Designing an antibody Fv against a DUF1488 protein

The site on this target, a DUF1488 domain-containing protein from Gammaproteobacteria, posed a mixed chemical problem. A phenylalanine and a leucine on a helix lay near loops bearing arginine and lysine, so a binder had to accommodate both greasy and charged groups. Nothing was tested at the bench, and all structures and outcomes here were computed.

Target sequence: MNNEYRGMSVSAIKELVKNTDKNIVAIAKPYCGSFLQGQGYILNIVDGDQVFIVASYRSNMKLYKRADALLNDAHDMGLTSVRFDFEPNEN

Starting Fv: VH: QVQLVQSGAEVRKPGASVKVSCKASGDDFTNVIISWVRQAPGQGLEWMGSILPDEGKTAYAQKFQGRVTITADESTSTAYMELSSLRSEDTAIYYCARQSDLDGSDASWGKGTLVTVSS VL: DIQMTQSPSTLSASIGDRVTITCRASEGVSNWLAWYQQKPGKAPKLLIYKATNLESGAPSRFSGSGSGTDFTLTISSLQPDDFATYYCQQQLKAPVTFGGGTKLEIK

Here is the predicted structure of the unmutated complex.
Amino acid sequence: MNNEYRGMSVSAIKELVKNTDKNIVAIAKPYCGSFLQGQGYILNIVDGDQVFIVASYRSNMKLYKRADALLNDAHDMGLTSVRFDFEPNEN
Amino acid sequence: QVQLVQSGAEVRKPGASVKVSCKASGDDFTNVIISWVRQAPGQGLEWMGSILPDEGKTAYAQKFQGRVTITADESTSTAYMELSSLRSEDTAIYYCARQSDLDGSDASWGKGTLVTVSS
Amino acid sequence: DIQMTQSPSTLSASIGDRVTITCRASEGVSNWLAWYQQKPGKAPKLLIYKATNLESGAPSRFSGSGSGTDFTLTISSLQPDDFATYYCQQQLKAPVTFGGGTKLEIK
């Protein structure tokens, strides 16, 4: 397991959002996969000083190939906004 | 745990084609990469190509120069590798393997399919 | 193409030894490196993914280290079950390439 994050299912995040929505920040970040996968987004859920990543049934980290799929899950979780953090341009 | 069941051993003459199947039992082809790797007798592992079944996206080793075609049928959870214009040096065990398309974890390998090319 | 150079090609060691196997990529592969174990007559088995992560079910005596071009597989205390050939594999860029293998022989 990567010590940087803890995976959390959509249903578990839905429950978290119900109970602590004032402290929840949702951040979508780009993710570059291996030789064939290509690019997508991962969704970080920040609850105070804890950071969780949206997980799927088969993985500790759900990779969203399309932004609309990410937004649908965010709506399902009860989130009212999502911030997309793009990598800055390199000099 | 996903089990990969490969089709049985094949014998072919030079110039023929062979198509090997790889069926996942237990579940789906979502969020995985399926790869075909061969191993000639007494030799190391050689990647032939891979597919993302979700997208139908493929990549192939240039060494095979369009002789290899990899496909997947999500409805049957079966991947296929077809190798054409067979040569004697294509005699090898052909493995299918699956892994997470995200981080390469959760790998499963088939038991291999021996393909023998002899004149 | 990214060439993966494994060393040594053959290694003899005693039960209980700490064993290291190295893998060098001809260009950077970030952490997209896997280690496999293969026993005679069997398919390869994943031990380490993304350079340092132990695959579920793999023995904890195995560990991976490195990033970029230089990678190491370590067996902390060699066991009889560890007799096998080990392969590294980069997964950053197609064509996906394997090292030549290291045959581990236990005395």

Residues are numbered sequentially along each chain, not by an antibody scheme. Binder residues are marked heavy or light, and all others belong to the target. Each trial was compared with the template, the best design up to that point. The first template was the starting Fv, which had no reliable placement on the target.

Trial 1 made heavy D27S/S50L and gave a predicted loss. The mutations removed a negative charge from CDR-H1 and put a larger, nonpolar side chain into CDR-H2. Neither design could be placed with confidence, so contacts could not explain the loss, and neither mutation could be blamed alone. Both were dropped.

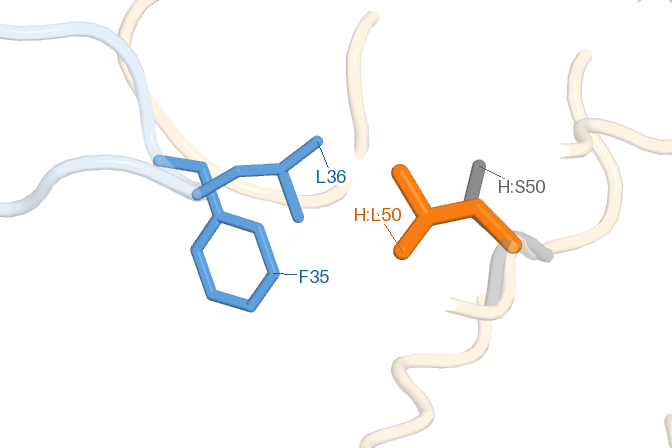
Heavy S50L near target F35 and L36, with the old binder laid onto the new pose, the old side chain in gray, the new one in orange and target residues in blue. Each close-up shows one of several predicted models, with close polar atoms joined by dashes; the text goes by what most predictions agree on, which may be fewer bonds.

In trial 2, light Y49T left predicted binding about the same. A framework aromatic ring gave way to a small hydroxyl side chain, but the binding mode remained uncertain and the template was kept.

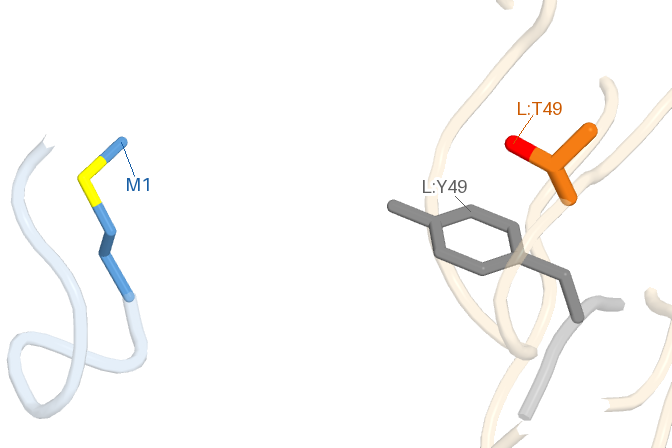
Light Y49T with target M1.

Light W32N, in trial 3, was neither favored nor disfavored by the calculation. It exchanged a broad indole in CDR-L1 for a small amide. With no dependable pose on either side, the result said little about what the tryptophan could offer, and it stayed.

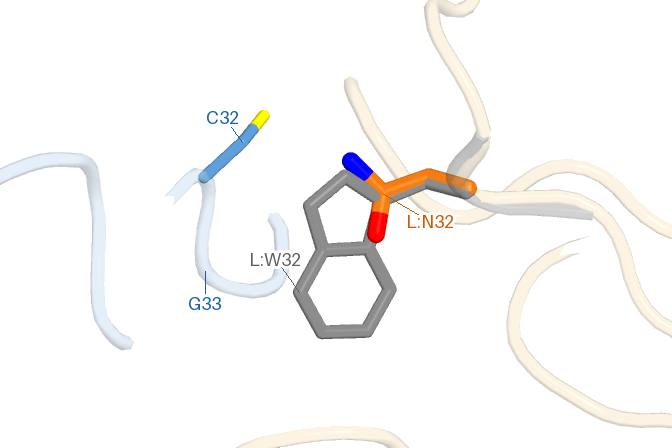
Light W32N with target C32 and G33, the old binder overlaid on the new pose.

Trial 4 combined heavy S35K/I51M, with no clear predicted gain or loss. A positive charge in CDR-H1 and a more flexible hydrophobe in CDR-H2 left the placement unresolved, and the pair was set aside.

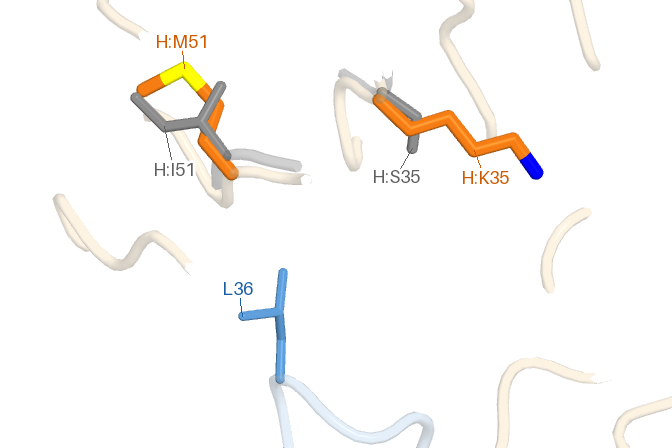
Heavy S35K/I51M with target L36, the old binder overlaid on the new pose.

Heavy I33F/L52W followed in trial 5 and was predicted to bind much like the template. Aromatic rings in CDR-H1 and CDR-H2 offered more nonpolar surface, yet no well-defined complex emerged. Neither was retained.

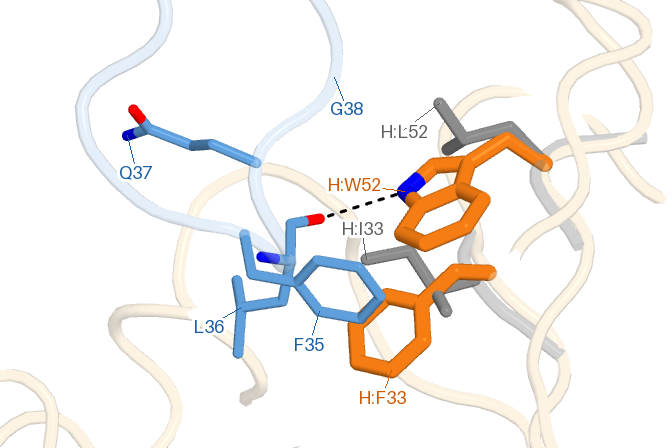
Heavy I33F/L52W with target F35, L36, Q37 and G38, the old binder overlaid on the new pose.

Trial 6, heavy K57V, made little difference to the prediction. Replacing a long cationic side chain in CDR-H2 with a short hydrophobe yielded no trustworthy contacts, and the lysine remained.

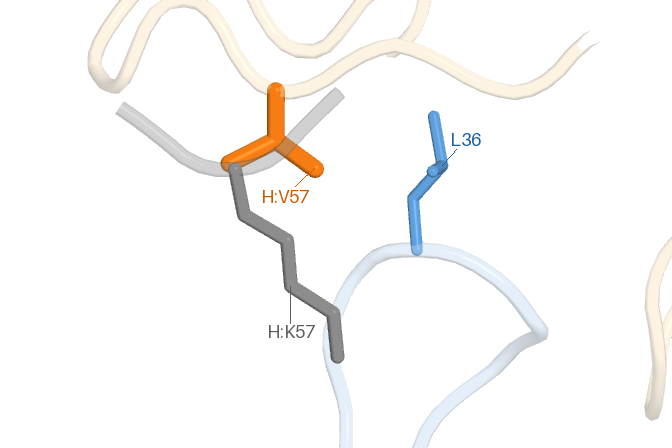
Heavy K57V with target L36.

The calculation was indifferent to heavy T58V in trial 7. This swap of a hydroxyl for a methyl preserved the shape of the CDR-H2 residue, left the pose in doubt and was not adopted.

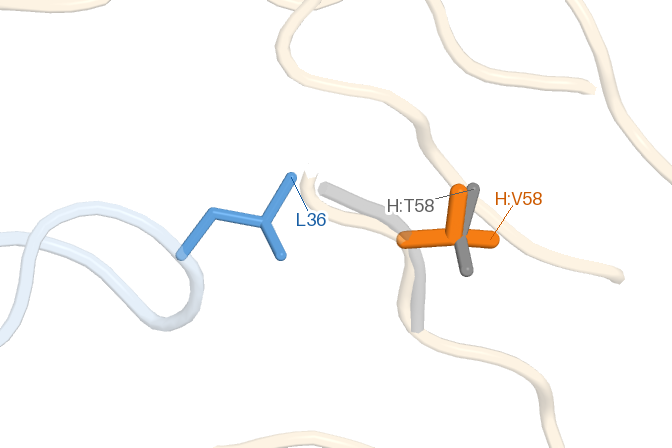
Heavy T58V with target L36, the old binder overlaid on the new pose.

Trial 8 paired heavy K57E with light A94E and came out about level in predicted binding. Making CDR-H2 and CDR-L3 more negative did not settle the Fv onto the target, so the starting design was still the template.

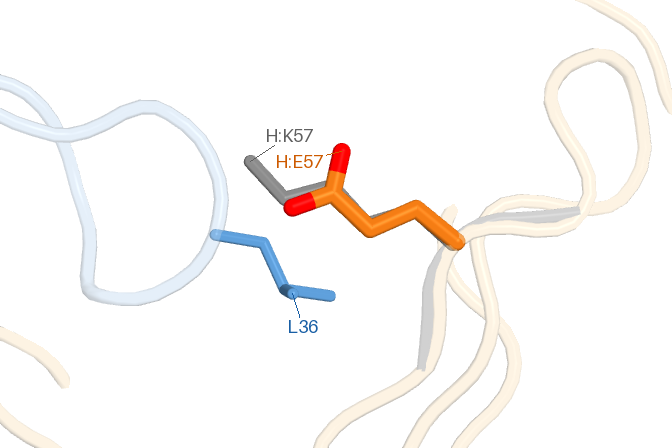
Heavy K57E with target L36, the old binder overlaid on the new pose.

Trial 9 introduced heavy N31E/E55N, which was predicted to stabilize the complex. A defined pose appeared where there had been none. Heavy E31 in CDR-H1 formed a hydrogen bond to S56 and lay against R58, while heavy N55 in CDR-H2 grazed K65. In effect, a negative charge had moved from one binder loop to another. It may have suited the surroundings of R58, which also formed salt bridges with heavy D27 and D28, but the two mutations were never separated. Both entered the template.

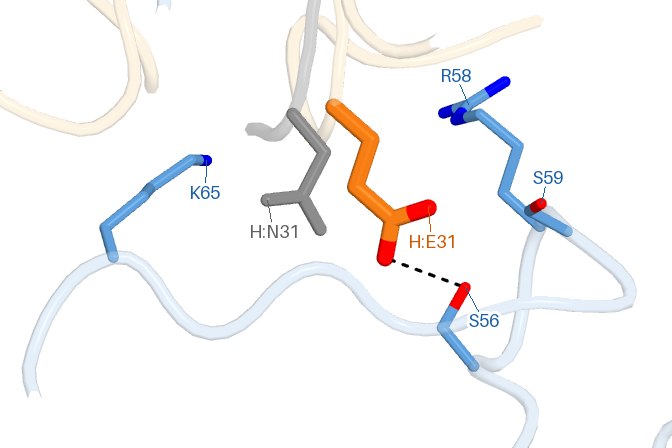
Heavy N31E with target S56, R58, S59 and K65.

In trial 10, light L92H produced no appreciable change in predicted binding. The CDR-L3 leucine had only brushed F35, and the histidine made similarly slight contact with S34 and F35. The pose shifted, giving Y31 hydrogen bonds to light K50 and the backbone of heavy L102, and bringing light Q91 against F35. However, heavy D101 lost its salt bridge to K65. These changes may have cancelled out, and the leucine was kept.

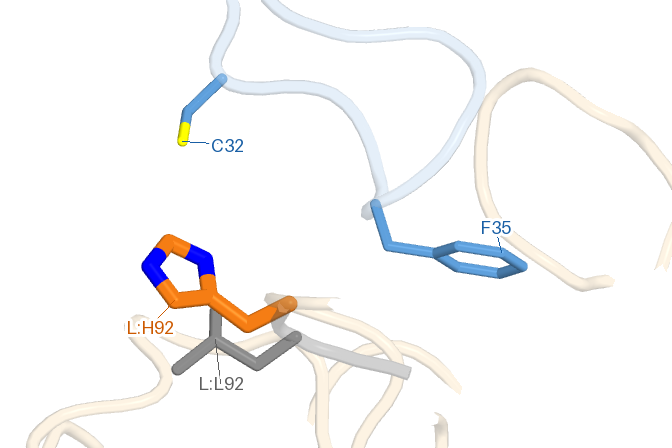
Light L92H with target C32 and F35.

Light Y49S, in trial 11, was neutral in the calculation. Neither the tyrosine nor the serine held a lasting contact with the target, suggesting that this framework position contributed little to the interface. The template stood.

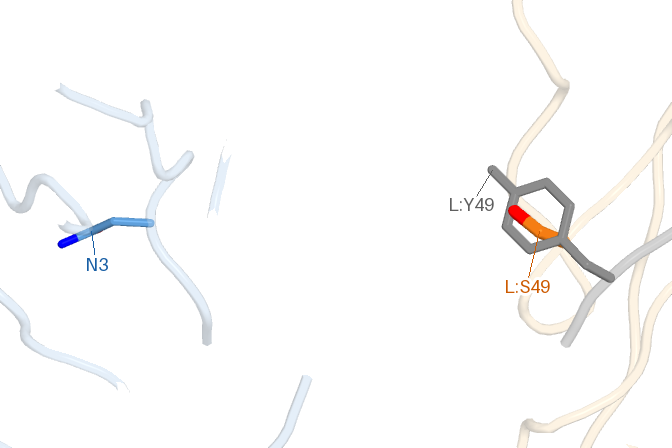
Light Y49S with target N3.

Trial 12 made light S30P, and predicted affinity scarcely moved. The CDR-L1 serine had a glancing contact with N91, the last residue of the target, whereas the proline had no persistent partner. That contact was probably worth little, and the mutation was not carried forward.

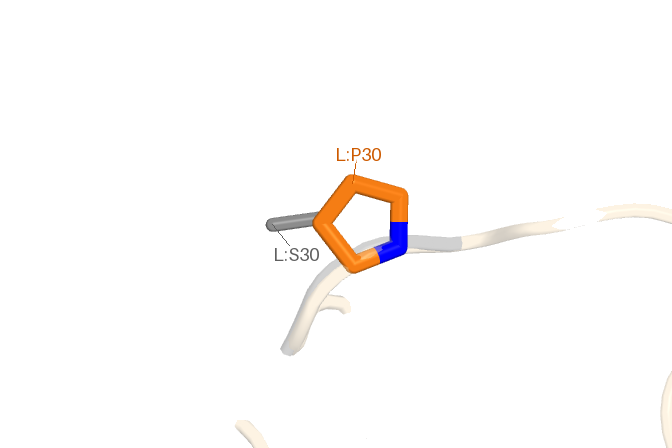
Light S30P, the old binder overlaid on the new pose, with no target residue near enough to draw.

With heavy D27Q/L52Y, trial 13 was predicted to bind more tightly. Heavy D27 had formed a salt bridge with R58, and the glutamine made no steady contact. In CDR-H2, heavy L52 had rested on L36, whereas the tyrosine lay against F35 and G38 and hydrogen-bonded to the F35 backbone. Glycine leaves room for a ring to approach, and tyrosine can combine such packing with a polar bond.

The pose also moved. R58 lost its salt bridge to heavy D28 and its hydrogen bond to the heavy T30 backbone, and heavy E31 let go of S56. In exchange, CDR-H3 gained contacts: heavy S100 hydrogen-bonded to R58, and heavy L102 leaned on that arginine while its backbone bonded to Q37. This trial alone could not divide the credit between the mutations, and both joined the template.

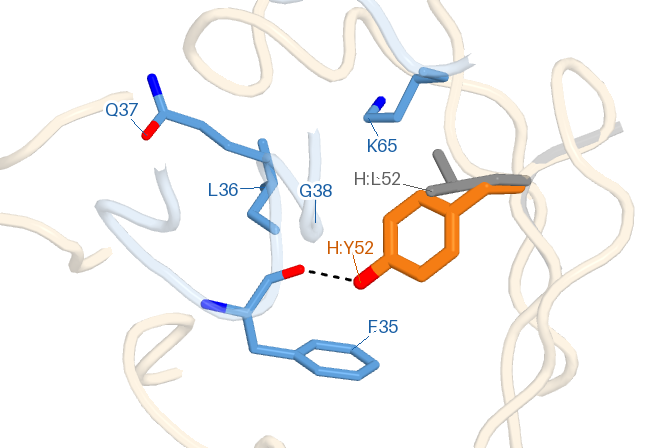
Heavy L52Y with target F35, L36, Q37, G38 and K65, the old binder overlaid on the new pose.

Trial 14, heavy Y52S, was disfavored by the calculation. In place of the tyrosine's hold on F35 and G38, the serine only skimmed L36 and K65. As the Fv shifted, the hydrogen bonds from heavy S100 to R58 and heavy L102 to Q37 disappeared, as did the packing of heavy N55 against K65. Heavy E31 regained S56 and heavy L102 met Y31 and M61, apparently without making up the difference. A hydroxyl on so short a side chain seemed insufficient, and the tyrosine stayed.

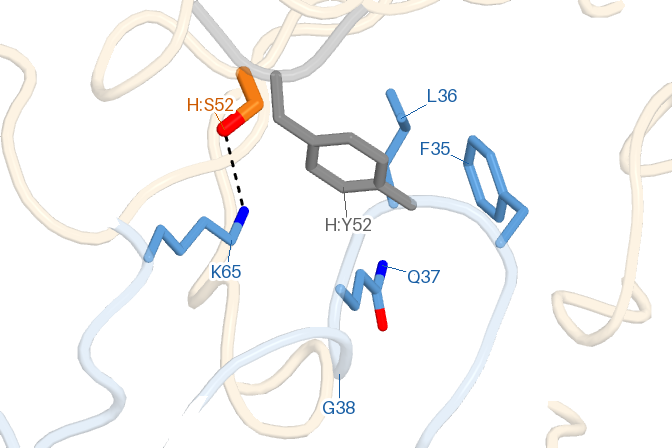
Heavy Y52S with target F35, L36, Q37, G38 and K65.

Trial 15 made the reversion heavy Y52L, which was predicted to bind more weakly. The leucine returned to L36 and could not supply the hydrogen bond to the F35 backbone. The pose shifted, heavy I33 moved from F35 to Q37, and the same CDR-H3 hydrogen bonds were lost, although heavy Q27 bonded to R58 and heavy E31 to S56. Because heavy Q27 was present in both designs, this comparison isolated the benefit of tyrosine over leucine. With the serine result, it suggested that both reach and a polar tip mattered. The template was unchanged.

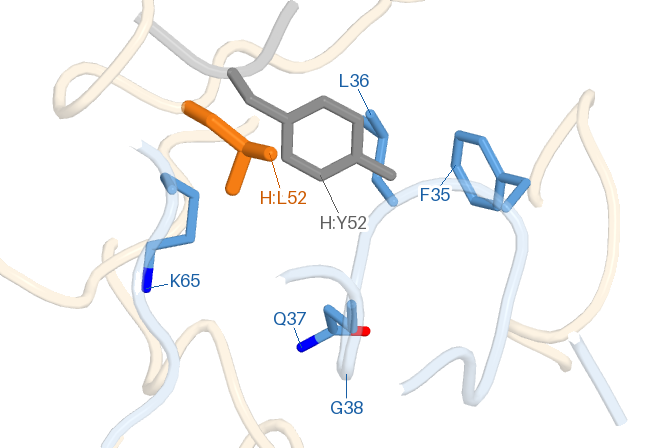
Heavy Y52L with target F35, L36, Q37, G38 and K65.

Heavy D28T, in trial 16, brought a predicted gain. Neither the template's aspartate nor the threonine made steady contact from this CDR-H1 position, so direct contacts did not explain it. Nearby, heavy E31 gained a hydrogen bond to Y57, along with packing and a salt bridge to R58. Heavy D106 lost its salt bridge to R58, and heavy Y52 lost its packing against F35 while keeping the backbone bond. Removing a neighboring negative charge may have helped heavy E31 settle beside the arginine. The mutation was kept.

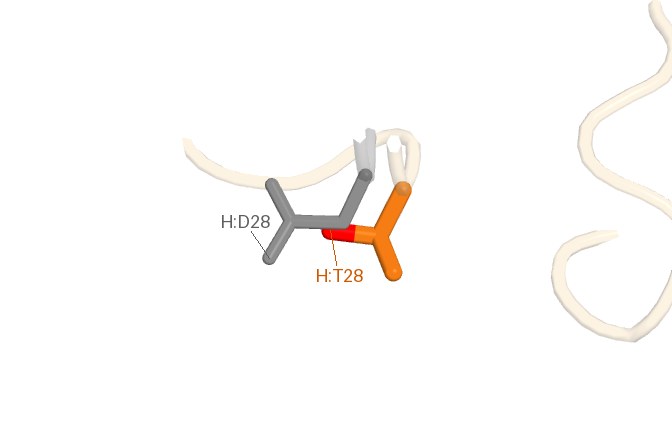
Heavy D28T, with no target residue near enough to draw.

The best design therefore carried heavy D27Q/D28T/N31E/L52Y/E55N and an unchanged light chain. It showed a large predicted gain over the start and had a confidently modelled interface.

Final Fv: VH: QVQLVQSGAEVRKPGASVKVSCKASGQTFTEVIISWVRQAPGQGLEWMGSIYPDNGKTAYAQKFQGRVTITADESTSTAYMELSSLRSEDTAIYYCARQSDLDGSDASWGKGTLVTVSS VL: DIQMTQSPSTLSASIGDRVTITCRASEGVSNWLAWYQQKPGKAPKLLIYKATNLESGAPSRFSGSGSGTDFTLTISSLQPDDFATYYCQQQLKAPVTFGGGTKLEIK

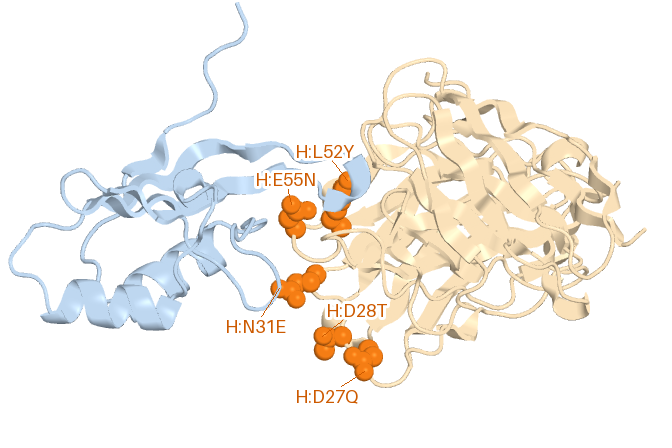
The whole final complex, with the target in pale blue, the binder in pale orange and side chains that differ from the start as orange spheres.

On the target's helix, the predictions favored a largely nonpolar enclosure secured by hydrogen bonds involving backbone. F35 was surrounded by heavy I33, W47, S50 and A59 and light A94 and V96, while L36 lay against heavy I33 and light W32 and Q91. The backbones of light Q91 and L92 bonded to those of L36 and F35, respectively. These roles came from the final model and were mostly untested in a defined pose. The clearest side-chain preference was for tyrosine at heavy 52, covering G38 and reaching the F35 backbone. Serine and leucine there were disfavored, and tryptophan was tried only in a pair, before a pose emerged.

On the basic loops, the predictions favored well-placed acids with neutral polar neighbors. Heavy E31 engaged Y57 and R58, heavy D101 bridged R58 and K65, and heavy S100 and L102 added a hydrogen bond and packing at R58. Heavy D54 and N55 lay against K65, with the asparagine bonding to its backbone. The calculations argued against adding acids simply because the site is basic: the best design had neutral residues at heavy 27, 28 and 55, and carboxylates at heavy 31 and 101, where they reached a positive partner.